# A minibinder against nucleoside-triphosphatase EU537_12115

The target was nucleoside-triphosphatase EU537_12115, or possibly one domain of it.

Target sequence: MITEGYVMHILLTGRPGIGKSTAIEKIIQSIGNQRVGGFVSREIREHGKRKGFEIITLDGARGVLAHVNRKTGPQVGKYRVNVDDIENVAIPSLKEARKQGKLIIIDEIASMEMKSSLFRDEVLKCLNEGIVIATIQNRKHTFLDSLKSRNDTEVITLTKGNRNKVPAQVLKILGQRE

Starting binder sequence: EPEALKGLSPKEKVIATHRMPLREAFREALNSGPFSKILNSDNWKDDSSRPSSASGDDDDDDELLLLEDDQ

Backbone model:
């Protein structure tokens, strides 16, 4: 029996602040950093106010995803996106994870990251050539919807009622023989 | 290319070389003591006790969605 029906990828979605990145961190900690590559994003805050977001790769590189103080780049809300760092920090971390056969972590596939067409292309390569656990923005969008509708991909919506169980659910799904 | 991979489709190659080896890592993680401890950590409380301001990131996304709401 050839492999029809394997879940290859998990996309975690839900409202901002529900804990998508926390679920990702719990999964990373449980399987070990040596088995994962890619990147996560975190808020940049100054005096309690969110000023932007940073890119942190799982091998330790850092970049700026978006910031209120940027003078150039595409605008998303009050932030200007750093397309150069998406393409020079985030994308290479995905390429390296793919080449090394690691679990590929993408946090997040969302409006800011989509300002780079190269990022969208690299996400598709990761889904075609590797195994992905990603967070993905909860909104209607043709690119996002195309990822969520893939037949090798499981979408899990986090809620306060289920989030405690999601890390185990992800590991169980990807641990199945199918 | 290893002999065992010849004749396989691209997806079948990914399954054999990536999915199946990672499957074992996922199964080991589920059965380990560290996973149980990680699952029971309290960092979810930090997420839920934060900023009620649901508007922070949502405001920015809502503005973008309003500008692109022709899908």
């Amino acid at each position: 029996m050839i492999t029809e029906g394997y879940v290859m990828h998990i996309l975690l979605t839900g409202r901002p602040g529900i804990g998508k990145s926390t679920a990702i961190e719990k999964i990373i900690q449980s399987i070990g950093n040596q088995r994962v590559g890619g990147f996560v994003s975190r808020e940049i805050r100054e005096h309690g106010k969110r000023k932007g977001f940073e890119i942190i790769t799982l091998d330790g590189a850092r970049g700026v995803l978006a910031h209120v103080n940027r003078k150039t780049g595409p605008q998303v809300g009050k932030y200007r996106v750093n397309v150069d760092d998406i393409e020079n920090v985030a994308i290479p971390s995905l390429k390296e994870a793919r080449k090394q056969g690691k679990l590929i972590i993408i946090d997040e596939i969302a409006s800011m990251e989509m300002k780079s067409s190269l990022f969208r292309d690299e996400v598709l390569k990761c889904l075609n050539e590797g195994i992905v656990i990603a967070t993905i923005q909860n909104r209607k969008h043709t690119f996002l919807d195309s990822l969520k509708s893939r037949n090798d991909t499981e979408v899990i919506t986090l809620t306060k009622g289920n989030r405690n169980k999601v890390p185990a659910q992800v590991l169980k799904i990807l641990g199945q023989r199918e | 290319e290893p002999e065992a991979l010849k004749g396989l489709s691209p997806k079948e190659k990914v399954i054999a070389t990536h999915r199946m080896p990672l499957r074992e890592a996922f199964r080991e993680a589920l059965n380990s003591g560290p996973f149980s401890k990680i699952l029971n950590s309290d960092n979810w409380k930090d997420d839920s006790s934060r900023p009620s301001s649901a508007s922070g990131d949502d405001d920015d996304d809502d503005e973008l969605l309003l500008l692109e709401d022709d899908q």

All structures and binding effects here were model predictions, and experiments might show something different.

## The binder's first helix

The first candidate carried the swap P21→A, at a proline in the binder's first helix that had no steady contact with the target. The swap was predicted to improve affinity greatly, and this candidate became the parent sequence. A21 made no steady contact either, but the binder shifted. Its K11 formed a salt bridge with target E129, its I15 settled against the same glutamate, and its R19 hydrogen-bonded to the backbone of target L127, while its V14 left target M8, E129 and G130. Proline cannot donate a backbone hydrogen bond, so alanine may have allowed a more regular helix that presented its neighbours better.

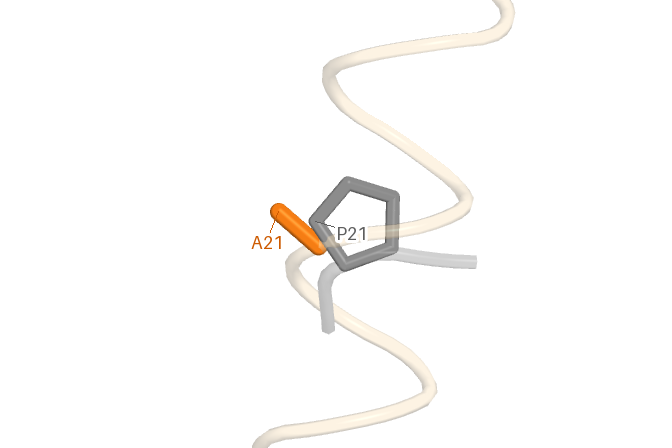
The P21→A swap, with the old side chain gray and the new one orange; target residues, blue in close-ups, were too distant to draw. Only one of the repeated predictions is pictured each time, with dashes for its possible hydrogen bonds; the discussion ignores those that don't recur across predictions.

F26→Y added a hydroxyl to a ring on the same helix that lay among target I31, L103, I131, L171, L174 and G175. When it was introduced into the parent sequence, predicted binding was greatly weakened, and phenylalanine was kept. Y26 lay instead against target A168, L171 and K172. The displaced binder gained contacts with target M8 and G101 but lost those of its K11 and I15 with target E129. The hydrophobic pocket probably offered the hydroxyl neither room nor a hydrogen-bond partner.

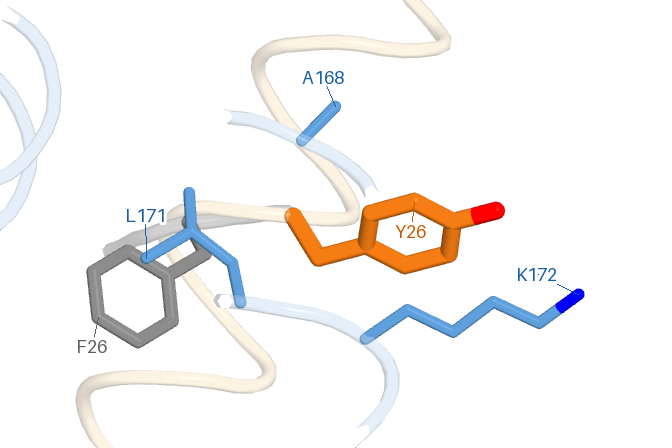
F26→Y beside target A168, L171 and K172, with the old binder overlaid on the new pose.

## The acidic fourth helix

D57→E lengthened an acidic side chain in the binder's fourth helix that grazed target K78. Computed affinity stood about level with that of the parent sequence, which was retained. E57 had no steady partner. Elsewhere, binder R19 met target E129, while binder S49 and P51 left target P16 and Y79. Keeping the same charge at so marginal a contact probably changed little.

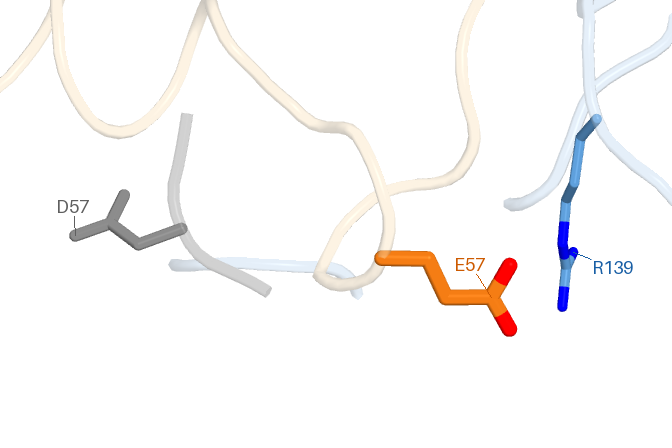
D57→E near target R139, with the old binder overlaid on the new pose.

D62→N removed the charge from an aspartate in that helix that only brushed target R50. The swap was predicted to leave affinity much as it was, and was not kept. N62 made no steady contact. Binder S52 gained a backbone hydrogen bond to target Q137, binder R50 left target M112, and binder D61 lost its salt bridge with target R50. Exposed charge pairs compete with water, which may explain why that loss seemed cheap.

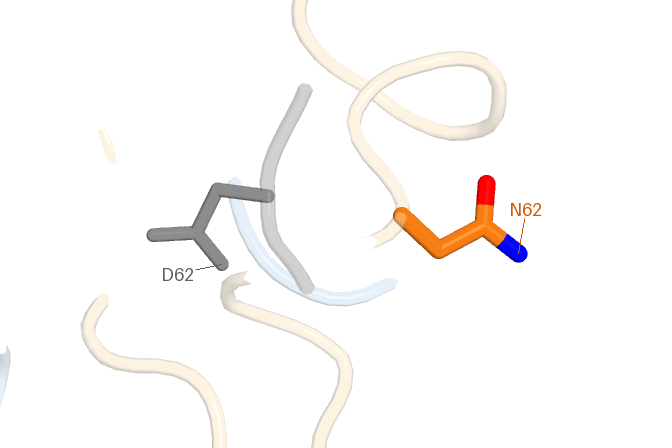
D62→N, with the old binder overlaid on the new pose and no target residue near enough to draw.

L66→E placed a charge farther along the helix, where leucine had no lasting target contact. When it entered the parent sequence, modelled binding was essentially unchanged, so leucine stayed. E66 found no partner, and the bridge from binder D61 to target R50 again disappeared, suggesting that neither the position nor the bridge contributed much.

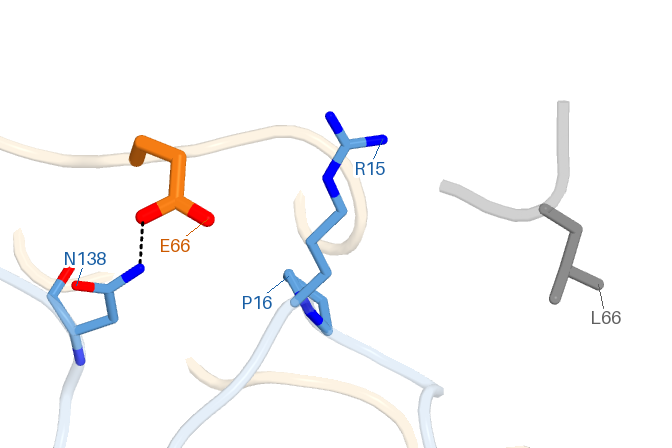
L66→E near target R15, P16 and N138, with the old binder overlaid on the new pose.

## The middle helices

S48→G removed a third-helix side chain that lightly touched target E43, R50 and F53. Predicted affinity stood about level with that of the parent sequence, and the swap was dropped. In a shifted pose, G48 skimmed target E43 and R45, and binder D61 lost its salt bridge here too. The serine's glancing contacts were apparently dispensable.

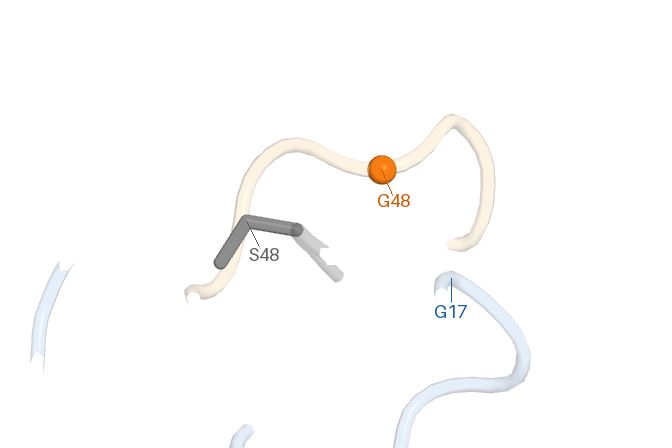
S48→G near target G17, with the old binder overlaid on the new pose.

F35→A cut back a ring in the second helix that rested on target S30. The swap was predicted to improve affinity, and it joined P21→A in the parent sequence. A35 still touched target S30, but the binder moved. Its D47 lost a hydrogen bond to the backbone of target S21, its S49 left target P16, and its R50 lost a salt bridge with target E108. These losses did not explain the gain. Possibly a methyl group sufficed against the small, polar serine and let the helix sit more easily.

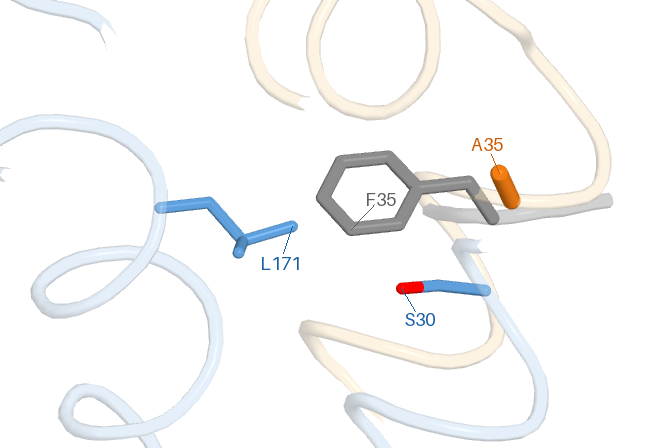
F35→A beside target S30 and L171.

## Positions along the binder's helices and loop

D57→E was then tried in the new parent sequence, where this fourth-helix aspartate had no steady partner. With the swap in place, predicted binding was essentially unchanged, and aspartate was retained. Glutamate also made no steady contact, its extra length apparently reaching nothing useful.

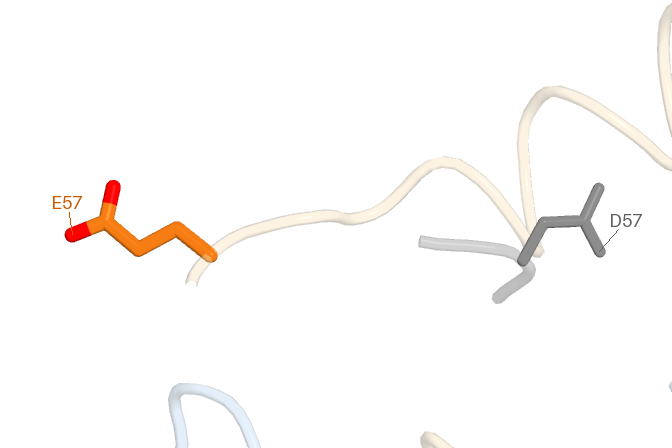
D57→E, with the old binder overlaid on the new pose and no target residue within drawing range.

P51→S replaced a loop proline that had no regular contact with the target. Computed affinity stood roughly level with that of the parent sequence, so proline stayed. S51 grazed target E43, and binder R23 slipped off target M8. Loops generally accommodate proline better than helices do, a likely reason for the contrast with P21→A.

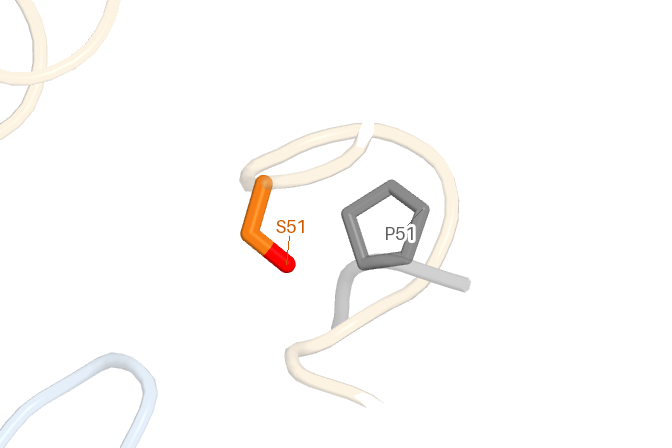
P51→S, with the old binder overlaid on the new pose and no target residue near enough to show.

E12→Q neutralized a first-helix glutamate with no steady target partner. The prediction left affinity about as it was, and the swap was not adopted. Q12 likewise had no partner, and binder R23 lost its contact with target M8. The position probably faced solvent, where either polar side chain would serve.

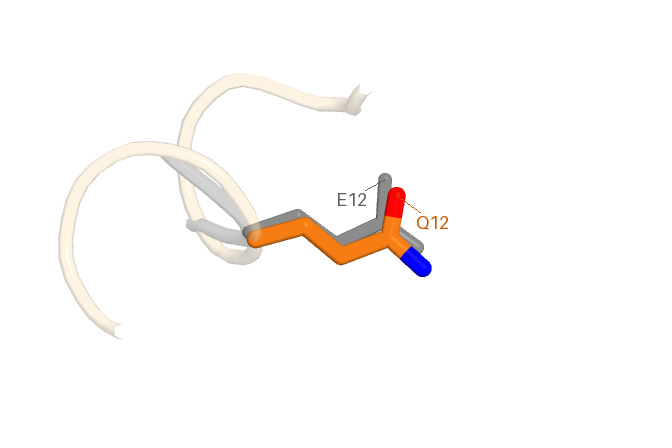
E12→Q, with no target residue close enough to draw.

L66→E was also repeated, at a fourth-helix leucine that still lacked a steady contact. When it was introduced into this parent sequence, modelled binding was essentially unchanged, and leucine remained. The pose shifted without engaging E66, suggesting that the target was indifferent to a hydrophobic or acidic group here.

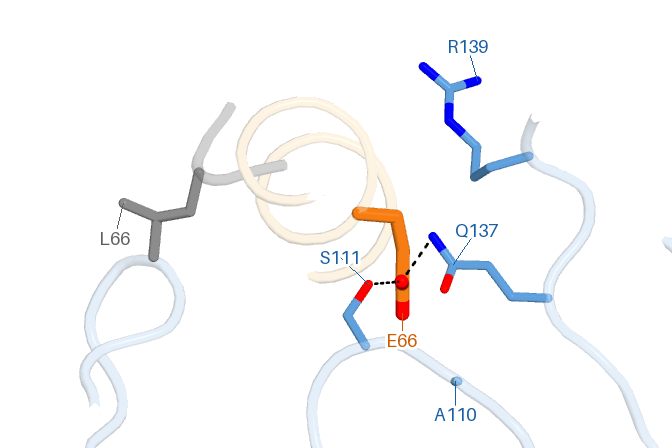
L66→E near target A110, S111, Q137 and R139, with the old binder overlaid on the new pose.

E63→L made the opposite exchange in the same helix, at a glutamate with no lasting target contact. Expected affinity stood about level with that of the parent sequence, which was kept. The binder shifted, but L63 found no steady partner. Added hydrophobicity presumably earned nothing without a surface to bury it against.

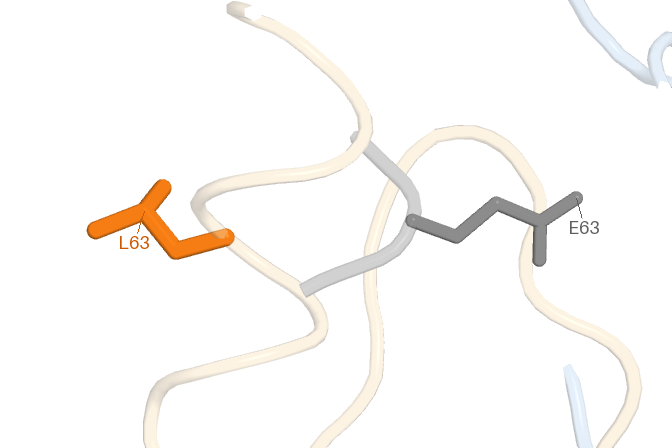
E63→L, with the old binder overlaid on the new pose and no target residue near enough to draw.

D47→S shortened and neutralized a third-helix residue that brushed target G17, I18 and T22. The swap was predicted to leave affinity about the same and was set aside. In the altered pose, S47 only grazed target E43, so one faint contact seemed to have replaced another.

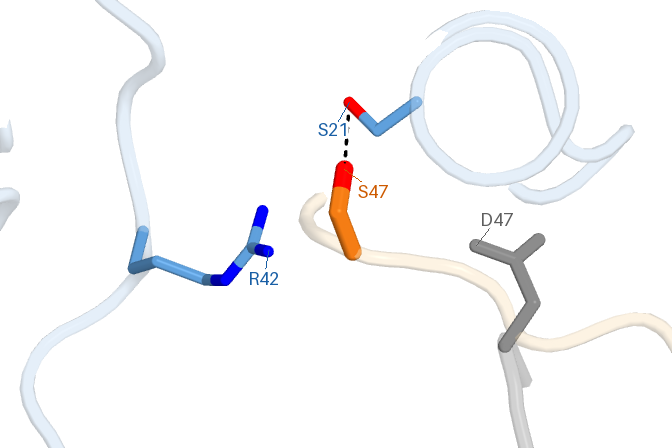
D47→S near target S21 and R42, with the old binder overlaid on the new pose.

D46→T changed the adjacent binder aspartate, which had no steady target partner. When it entered the parent sequence, computed binding hardly changed, and the swap was not carried forward. The pose moved, but T46 remained unengaged, suggesting that the interface did not rely on this charge.

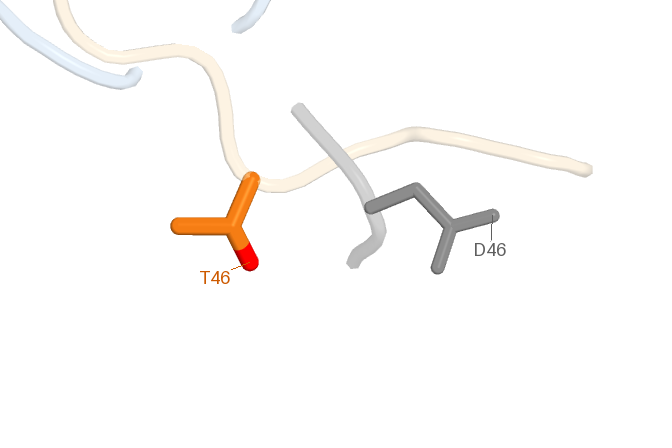
D46→T, with the old binder overlaid on the new pose and no target residue within drawing range.

## The target-facing side of the first helix

R23→K replaced a binder arginine that hydrogen-bonded to the backbone of target V7, L174 and Q176 and lay against target M8 and L174. Predicted affinity stood about level with that of the parent sequence, so arginine stayed. K23 kept the bonds to target V7 and L174, lost the one to Q176, and rested on target M8 and I131. Lysine, also a long, positive hydrogen-bond donor, apparently did most of the same work.

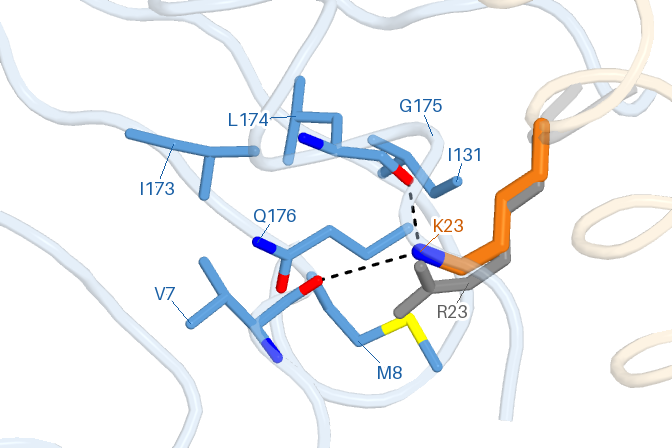
R23→K among target V7, M8, I131, L174 and Q176.

L22→Q put an amide in place of a binder leucine that nestled against target K102, L103 and I131. The swap was predicted to weaken affinity greatly and was rejected. No reliable pose emerged, so the new contacts were unknown. Glutamine would probably have had to shed water against a largely nonpolar patch without gaining hydrogen bonds in return.

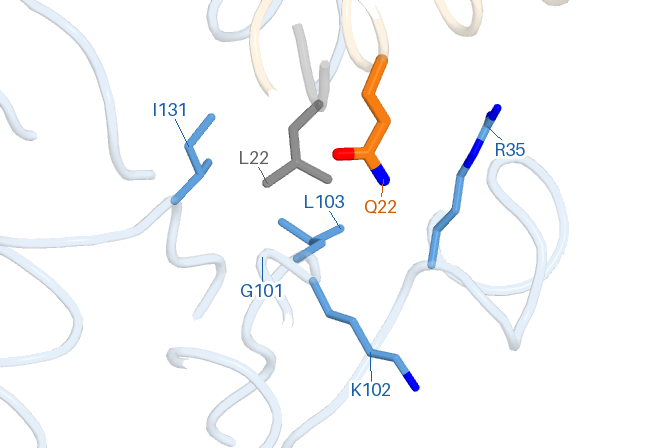
L22→Q overlaid on the earlier design's pose, near target R35, G101, K102, L103 and I131.

## The interface as a whole

The best design combined P21→A and F35→A. It had a confidently modelled interface and was predicted to bind far better than the starting binder.

Final binder sequence: EPEALKGLSPKEKVIATHRMALREAFREALNSGPASKILNSDNWKDDSSRPSSASGDDDDDDELLLLEDDQ

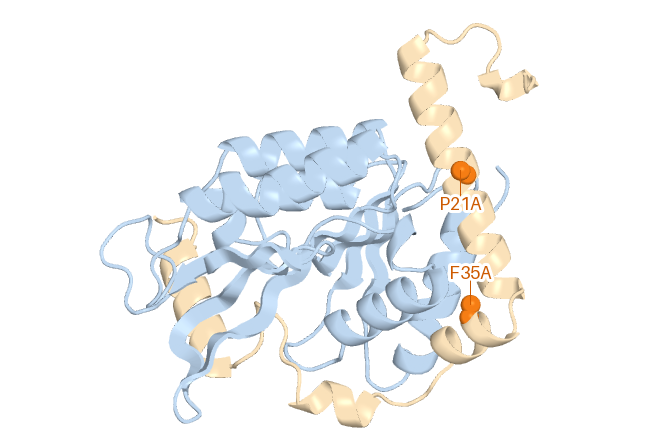
The final complex, with the target pale blue, the binder pale orange and the side chains from P21→A and F35→A as orange spheres.

The predictions favored a first helix that presented nonpolar L22 and F26 to the target patch around L103 and I131. Long, basic side chains at binder positions 19 and 23 bonded to the target backbone, with lysine an adequate substitute at 23. Binder K11 and E28 added salt bridges with target E129 and R35. Binder L30 and L39 covered target A168 and L171, and binder W44 lay against target A23, K26 and P167 while hydrogen-bonding to target N164. Of these positions, only 22, 23 and 26 were varied, so the other roles rested on modelled contacts alone.

The predictions also favored small, helix-forming alanine over proline at binder position 21 and over a bulky ring at 35. They were largely indifferent to the swaps tried at position 12 and from position 46 onward. What they most clearly disfavored was added polarity at binder positions 22 and 26, even a single hydroxyl on the ring.